User: One aspartate on a helix of this Microbacteriaceae acyl carrier protein meets both chains of my antibody Fv. What does the starting interface look like?

Target: MADRAQFLSFLEEILEAPGGSVAFESDLEELGWDSLSDLGFIAGVDERFGKTVDPERLAESETPNDLYTLVFG

Starting design: VH: QVQLVQSGAEVKKPGASVKVSCKASGYTFTSHRIHWVRQAPGQGLEWMGWIDLDSGNTNYAQKFQGRVTMTRDTSISTAYMELSRLRSDDTAVYYCARPRFPIERGTITSDNYWGQGTLVTVSS VL: DIQMTQSPSSLSASVGDRVTITCRASQSISFLLNWYQQKPGKAPKLLIYAADYLQSGVPSRFSGSGSGTDFTLTISSLQPEDFATYYCQQFKDYPRTFGQGTKVEIK

Structure prediction before any mutation:
Amino acid sequence: MADRAQFLSFLEEILEAPGGSVAFESDLEELGWDSLSDLGFIAGVDERFGKTVDPERLAESETPNDLYTLVFG
Amino acid sequence: QVQLVQSGAEVKKPGASVKVSCKASGYTFTSHRIHWVRQAPGQGLEWMGWIDLDSGNTNYAQKFQGRVTMTRDTSISTAYMELSRLRSDDTAVYYCARPRFPIERGTITSDNYWGQGTLVTVSS
Amino acid sequence: DIQMTQSPSSLSASVGDRVTITCRASQSISFLLNWYQQKPGKAPKLLIYAADYLQSGVPSRFSGSGSGTDFTLTISSLQPEDFATYYCQQFKDYPRTFGQGTKVEIK
């Protein structure tokens, strides 16, 4: 299980966002999440957490909480 | 700038083992995995597996399970691929690679990183 | 395992021609496909990642398209330096798999 803070830090790396700027209830679209973010997420989840992300379910995600649930839920 | 430099060509007899090295230099890896891919003469590319340089964890293609061992020495940033019980159809160029990692959004002047290749010839 | 099938296996074309290479996956890989170029004696070079993203330093005459199971690499105006073998490679699942390659020869 990944630490929740560790997971948010990972999303901040993908977005090139300042530390502390991403919360679990943030709006991914408002954070600038795009198709390159999807690629970074799929690749990073494989590298860091050893999990395979379903691209179709990823496309349905709206918040960091949705992303966390997709990987660990 | 990241570079992957591999050990030199080798000639082996059937039944022997070969160990190919892949030294990484440049910036610290944003990805800790080194992949190994081989290419028999005149043939296509075949993925063999990866090793995580940090943890030492491996993932091998089923075809090579039981014959391949991937290791690393983190003190010199070097990955190794050893293939045992060599056969003539193991003759190939063996590449190490670090695939492009999309999380690296900054300017990277080189492509995804591949070693120069190591020719291993298996003949009696 | 996800099988990748390229078409054609080889082709000959003239400088300036539009060249199209296709790649079909045995199951959906969404957009998780790379295209590589390989010249004799050299390591593969990434051209296109994630179906349609052009790698830095790759000429704009190269483009990719497709999703799901059917993908296309296009060279809009073939140049002498484009003589090479081209490979698609899926990265949806392990093991990573490559197409068998398409050899492009200049007439």

Expert: That is Asp46, which forms salt bridges with H:Arg33 and L:Arg96 and a hydrogen bond with L:Tyr94. Nearby, Leu39 sits among L:Phe31, L:Tyr49, L:Ala50 and L:Phe91. H: and L: mark the heavy and light chains, each numbered sequentially, and unprefixed residues are the target's. All structures and changes in binding here are predictions, not measurements.

User: Does H:His32→Tyr with H:Ser110→Ala do anything to binding?

Expert: Yes, it greatly weakens predicted binding. H:His32 in CDR-H1 only grazes Glu47, and H:Ser110 in CDR-H3 has no stable contact. The mutant cannot be placed reliably, so the cause is unclear. The starting design remains the current lead.

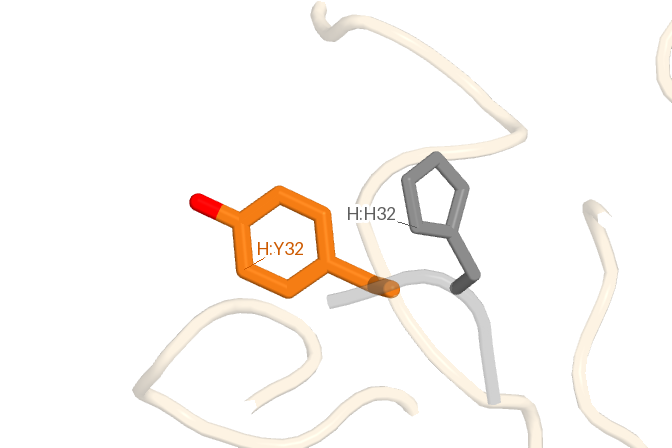
H:His32→Tyr is overlaid on the earlier pose, old side chain gray and new orange, with no target residue (blue in close-ups) near enough to draw. Only one of the repeated predictions is pictured each time, with dashes for its possible hydrogen bonds; a bond that most other predictions lack is treated as absent in the text.

User: How do H:Pro99→Leu and H:Glu104→Phe affect the bound state?

Expert: They stabilise it in the model, and this mutant becomes the current lead. Both sit in CDR-H3. Position 99 stays off the target, while H:Phe104 gains packing against Glu13. H:Arg105 picks up Leu15, and H:Ile103 leaves Phe10. Removing a negative charge near Glu13 and Glu16 plausibly helps, though neither mutation is tested alone.

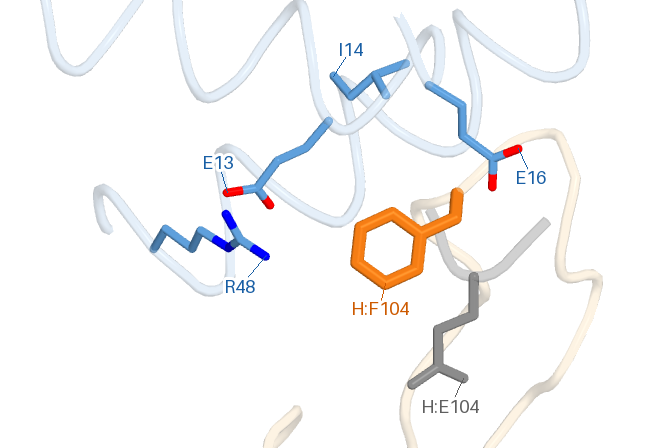
H:Glu104→Phe is shown with Glu13, Ile14, Glu16 and Arg48.

User: With H:Phe101→Val and L:Phe91→His, would binding suffer?

Expert: Yes, it is predicted to suffer badly. In the current lead, H:Phe101 brushes Ala43 and L:Phe91 in CDR-L3 rests against Leu39. The mutant has no dependable bound structure, perhaps because smaller or more polar side chains cover this hydrophobic patch poorly.

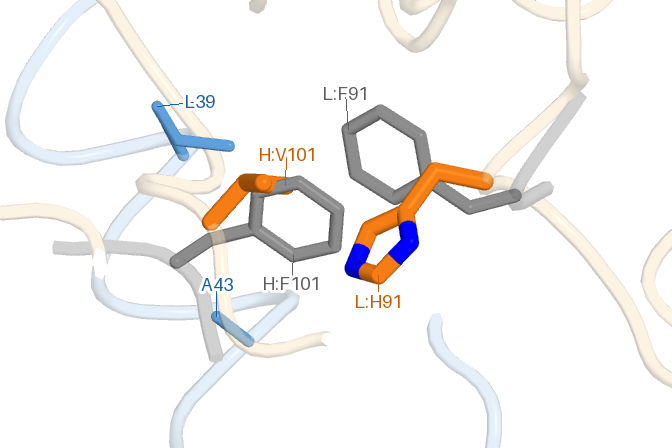
H:Phe101→Val and L:Phe91→His are overlaid on the earlier pose beside Leu39 and Ala43.

User: What do L:Phe91→Ala and L:Lys92→Tyr do to the strength of the complex?

Expert: They sharply weaken the modelled complex. Position 92 touches Pro55 either way, but alanine cannot reach Leu39, and L:Phe31 loses it too. New Leu39 contacts from H:Phe101 and H:Pro102 apparently do not compensate.

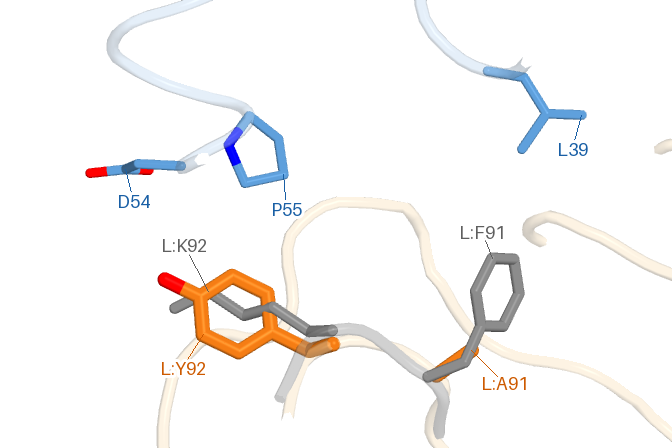
L:Phe91→Ala and L:Lys92→Tyr appear with Leu39, Asp54 and Pro55.

User: Does the mutant with H:Phe104→Trp and H:Gly106→Asn lose affinity?

Expert: No, predicted affinity is about the same, so the current lead stays. The ring at 104 trades Glu13 for Glu16. Asparagine keeps glycine's backbone hydrogen bond to Glu16 and adds packing and another hydrogen bond, without evident benefit.

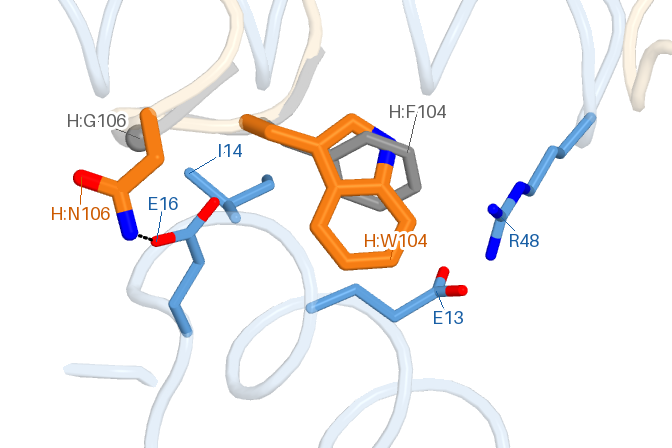
H:Phe104→Trp and H:Gly106→Asn appear with Glu13, Ile14, Glu16 and Arg48.

User: Does pairing H:Arg33→Leu with H:Phe104→Trp change binding at all?

Expert: Yes, predicted binding is far weaker. Leucine touches Glu47 but gives up arginine's salt bridge and hydrogen bond to Asp46. Tryptophan leaves Glu13 and skims Ile14, while L:Phe31 and L:Phe91 lose Leu39. Since the previous mutant tolerates this tryptophan, losing arginine is the likelier cause.

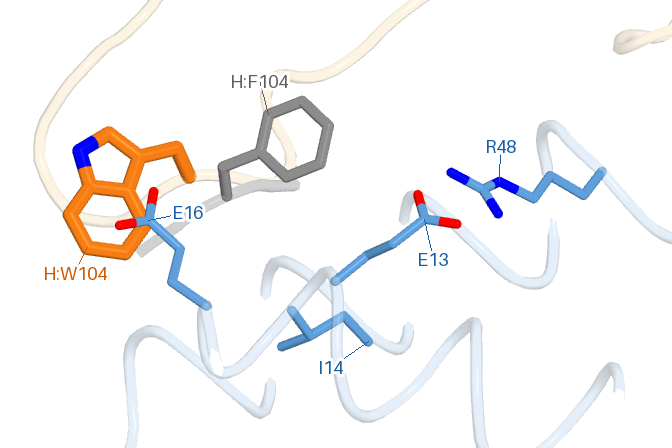
H:Phe104→Trp is shown with Glu13, Ile14, Glu16 and Arg48.

User: How would you characterise the impact of H:Arg33→His and H:Ile103→Gln?

Expert: The modelled bound state is strongly destabilised. Histidine bonds to the Glu47 backbone, abandoning Asp46. H:Ile103 lies against Gly40 and Gly44, whereas glutamine makes only glancing contacts. A polar amide may suit that flat helix face poorly.

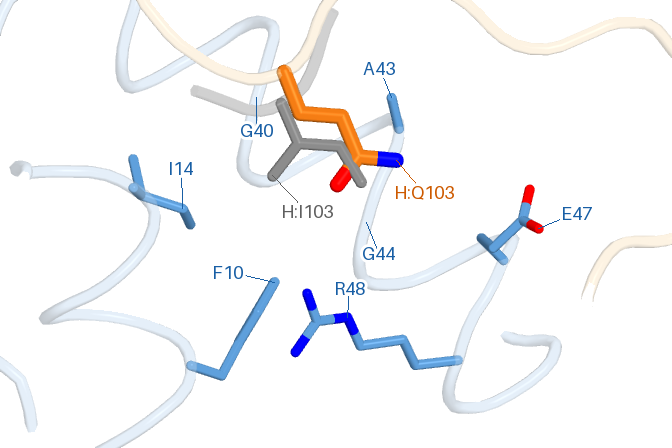
H:Ile103→Gln is shown with target residues including Ile14, Gly40 and Gly44.

User: If L:Ser28→Arg and L:Phe91→Thr were made, would binding suffer?

Expert: Yes, it is expected to weaken. In CDR-L1, arginine turns a faint Glu56 contact into a salt bridge, and H:Phe104 gains Glu16. However, threonine loses Leu39, which seems to matter more.

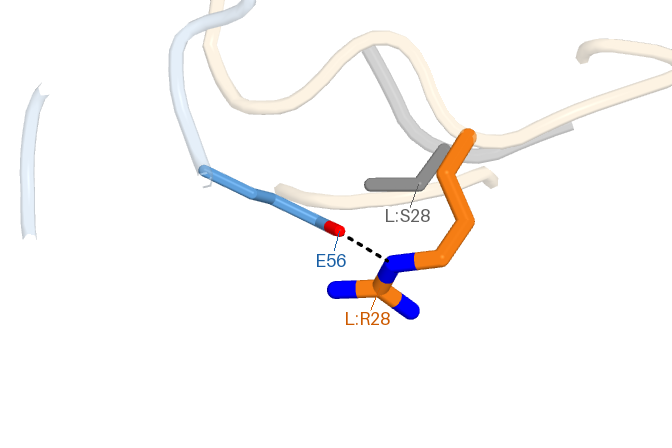
L:Ser28→Arg is shown with Glu56.

User: What do H:Thr30→Leu and H:Gly106→Arg do to the complex?

Expert: Nothing notable to its computed strength, so neither is kept. Position 30 makes no lasting contact either way. H:Arg106 retains the backbone bond to Glu16 and packs against it, while H:Arg105 loses Leu15. Bonding through the backbone may explain why 106 tolerates different side chains.

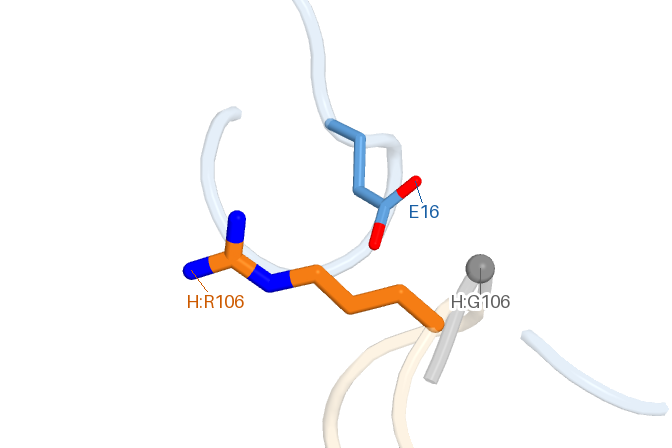
H:Gly106→Arg is shown with Glu16.

User: Do L:Tyr53→His and L:Arg96→Leu cost affinity?

Expert: Yes, the predicted loss is large. Histidine in CDR-L2 preserves tyrosine's contact with Leu36, but leucine cannot replace the salt bridge from L:Arg96 to Asp46. That suggests the aspartate needs both arginines.

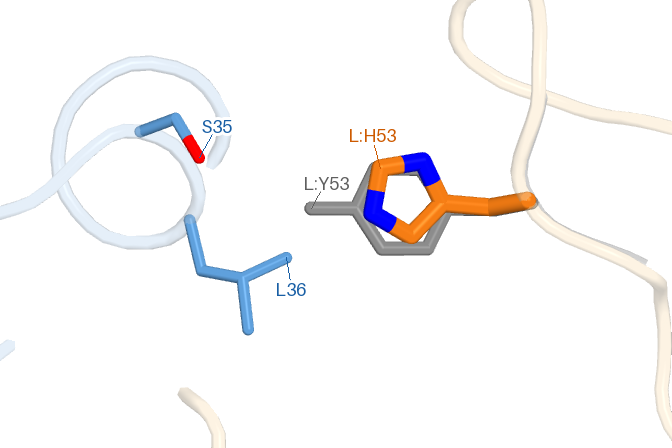
L:Tyr53→His appears with Ser35 and Leu36.

User: Do H:Phe101→Ile and H:Ser110→Ala do anything to binding?

Expert: Yes, they strengthen predicted binding, and both join the current lead. Where phenylalanine only brushes Ala43, isoleucine nestles against Leu39 and Ala43. H:Ile103 also gains Ala43, though L:Phe31 loses Ile42. Position 110 remains out of contact, so a better fit at 101 is the likely, though unproven, explanation.

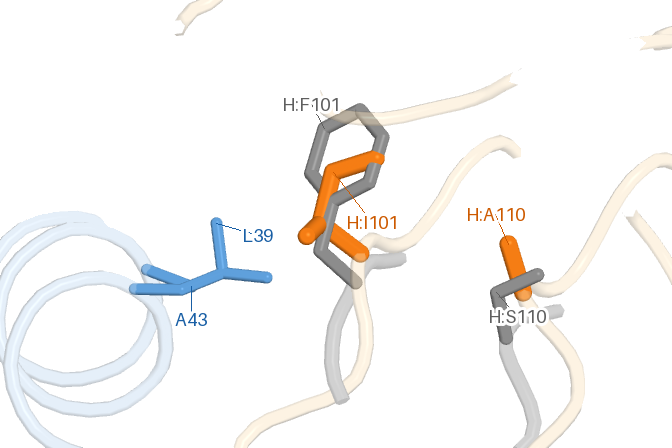
H:Phe101→Ile and H:Ser110→Ala appear with Leu39 and Ala43.

User: How does the bound state respond to H:Arg105→Leu and L:Leu32→Tyr?

Expert: It is severely destabilised in the prediction, with no trustworthy placement. H:Arg105 lies along Leu15 and Glu16, forms a salt bridge with Asp34 and hydrogen-bonds to Ser37. Leucine can make neither polar link. Tyrosine might also crowd Ile42, which L:Leu32 touches.

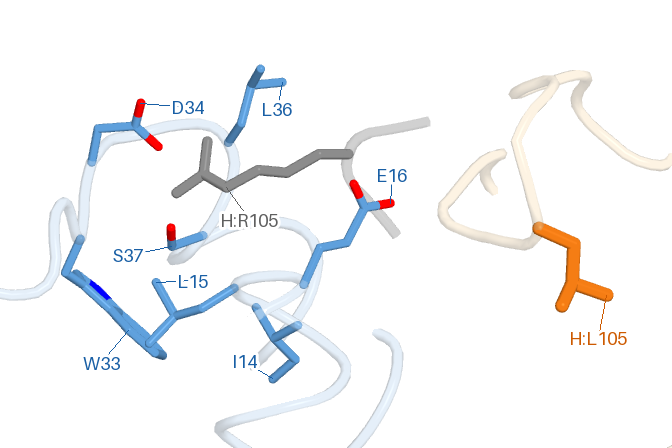
H:Arg105→Leu is overlaid on the earlier pose near Leu15, Glu16, Asp34 and Ser37.

User: Would binding suffer with H:Phe104→Tyr and L:Tyr49→His?

Expert: Yes, computed binding weakens. H:Tyr104 keeps Glu13 and adds Ile14 and Glu16, but histidine at framework position 49 hardly reaches Leu39. H:Ile103 also loses Gly44, and L:Phe31 loses Asp38. Thinner packing around Leu39 may outweigh the gains.

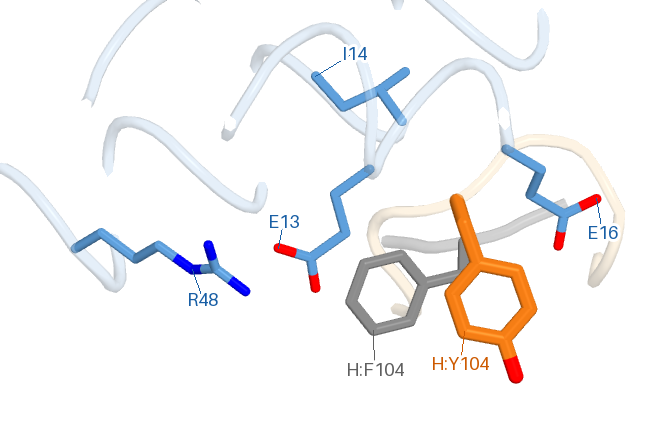
H:Phe104→Tyr is shown with Glu13, Ile14, Glu16 and Arg48.

User: What do H:Phe104→Thr and L:Tyr53→Arg do to the strength of the complex?

Expert: They strengthen it in the model, making this the current lead. Threonine keeps Glu13 and adds Glu16, and H:Arg105 gains a backbone-to-backbone hydrogen bond with Ile14. L:Arg53 swaps packing against Leu36 for light touches on Ser35, Leu36 and Leu39, while H:Arg100 nears the like-charged Arg48. A better-seated loop or extra positive charge facing an acidic target could explain the gain.

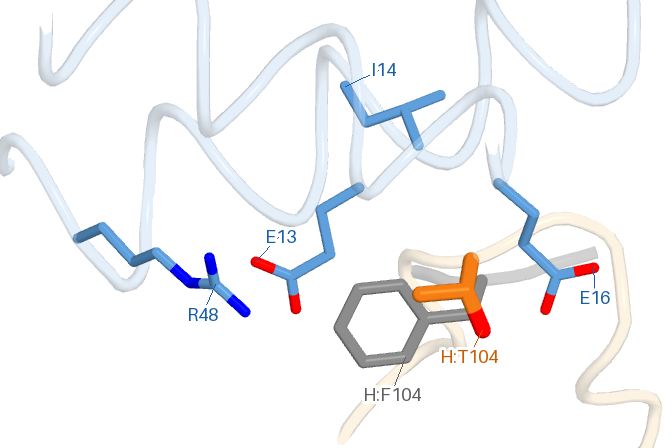
H:Phe104→Thr is shown with Glu13, Ile14, Glu16 and Arg48.

User: Does the mutant with H:Ile103→Leu and L:Phe91→Trp lose affinity?

Expert: Yes, predicted affinity falls. Leucine keeps Gly44 but exchanges Ala43 for Gly40, while tryptophan keeps Leu39 and adds Ala43. The backbone bond between H:Arg105 and Ile14 disappears, suggesting that these altered shapes shift CDR-H3.

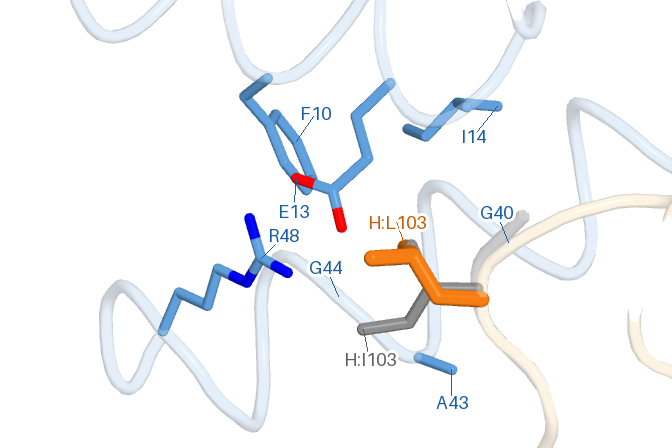
H:Ile103→Leu appears with target residues including Gly40, Ala43 and Gly44.

User: Do L:Ser30→Gly and L:Phe91→Leu affect binding at all?

Expert: Yes, they are predicted to weaken it. Glycine loosens the Pro55 contact, leucine loses Leu39, and the Ile14 backbone bond goes again. New hydrogen bonds from L:Ser28 to Glu56 and L:Arg53 to Ser35 appear insufficient to offset this.

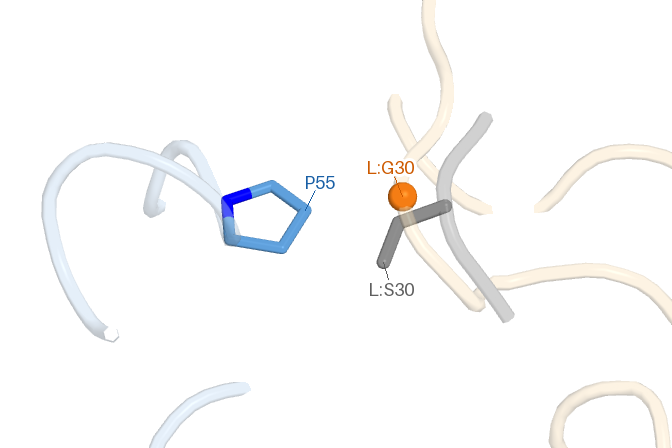
L:Ser30→Gly is shown with Pro55.

User: What is the impact of H:Arg33→His and H:Arg100→His on the bound state?

Expert: The computed bound state is destabilised. Both histidines touch Glu47, and H:His100 hydrogen-bonds to it, but the salt bridges from 33 to Asp46 and from 100 to Glu47 vanish, as does the Ile14 backbone bond. Those losses probably outweigh any eased repulsion from Arg48.

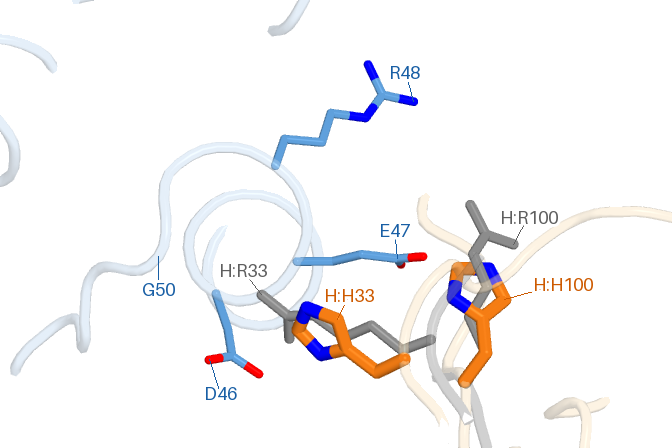
H:Arg33→His and H:Arg100→His appear with Asp46, Glu47, Arg48 and Gly50.

User: Which design comes out best overall?

Expert: The one carrying H:Pro99→Leu, H:Phe101→Ile, H:Glu104→Thr, H:Ser110→Ala and L:Tyr53→Arg. It is predicted to bind far better than the start, with a confidently modelled interface.

Final design: VH: QVQLVQSGAEVKKPGASVKVSCKASGYTFTSHRIHWVRQAPGQGLEWMGWIDLDSGNTNYAQKFQGRVTMTRDTSISTAYMELSRLRSDDTAVYYCARLRIPITRGTITADNYWGQGTLVTVSS VL: DIQMTQSPSSLSASVGDRVTITCRASQSISFLLNWYQQKPGKAPKLLIYAADRLQSGVPSRFSGSGSGTDFTLTISSLQPEDFATYYCQQFKDYPRTFGQGTKVEIK

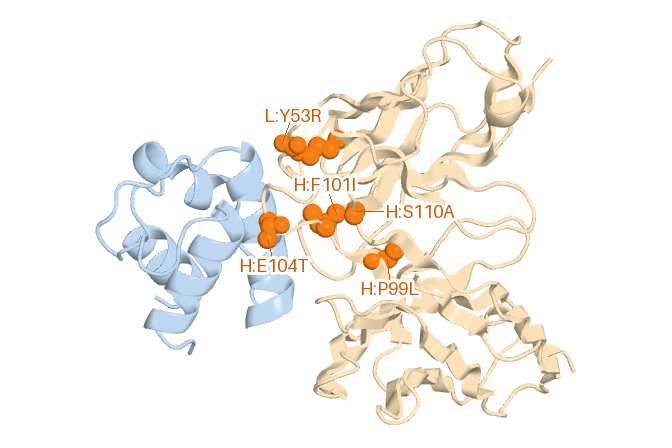
The final complex shows the target in pale blue, the binder in pale orange and side chains that differ from the start as orange spheres.

User: What does this target want from a binder?

Expert: Because the mutations come in pairs, individual preferences are inferences. The predictions favor arginines facing the target's acids: H:Arg33 and L:Arg96 at Asp46, H:Arg105 at Asp34 and H:Arg100 at Glu47. They also favor close hydrophobic packing, with L:Phe91, L:Tyr49 and H:Ile101 around Leu39, and H:Ile103 against Ala43 and Gly44. Near Glu13 and Glu16, uncharged H:Thr104 fits well, while heavy position 106 is permissive.

The changes to avoid are removing those salt bridges, restoring an acid at heavy position 104 and replacing L:Phe91, where every mutant tried fares worse, whether the new side chain is smaller or larger. In these models, extra contacts at the rim do not make up for a looser hold on Leu39 or Asp46.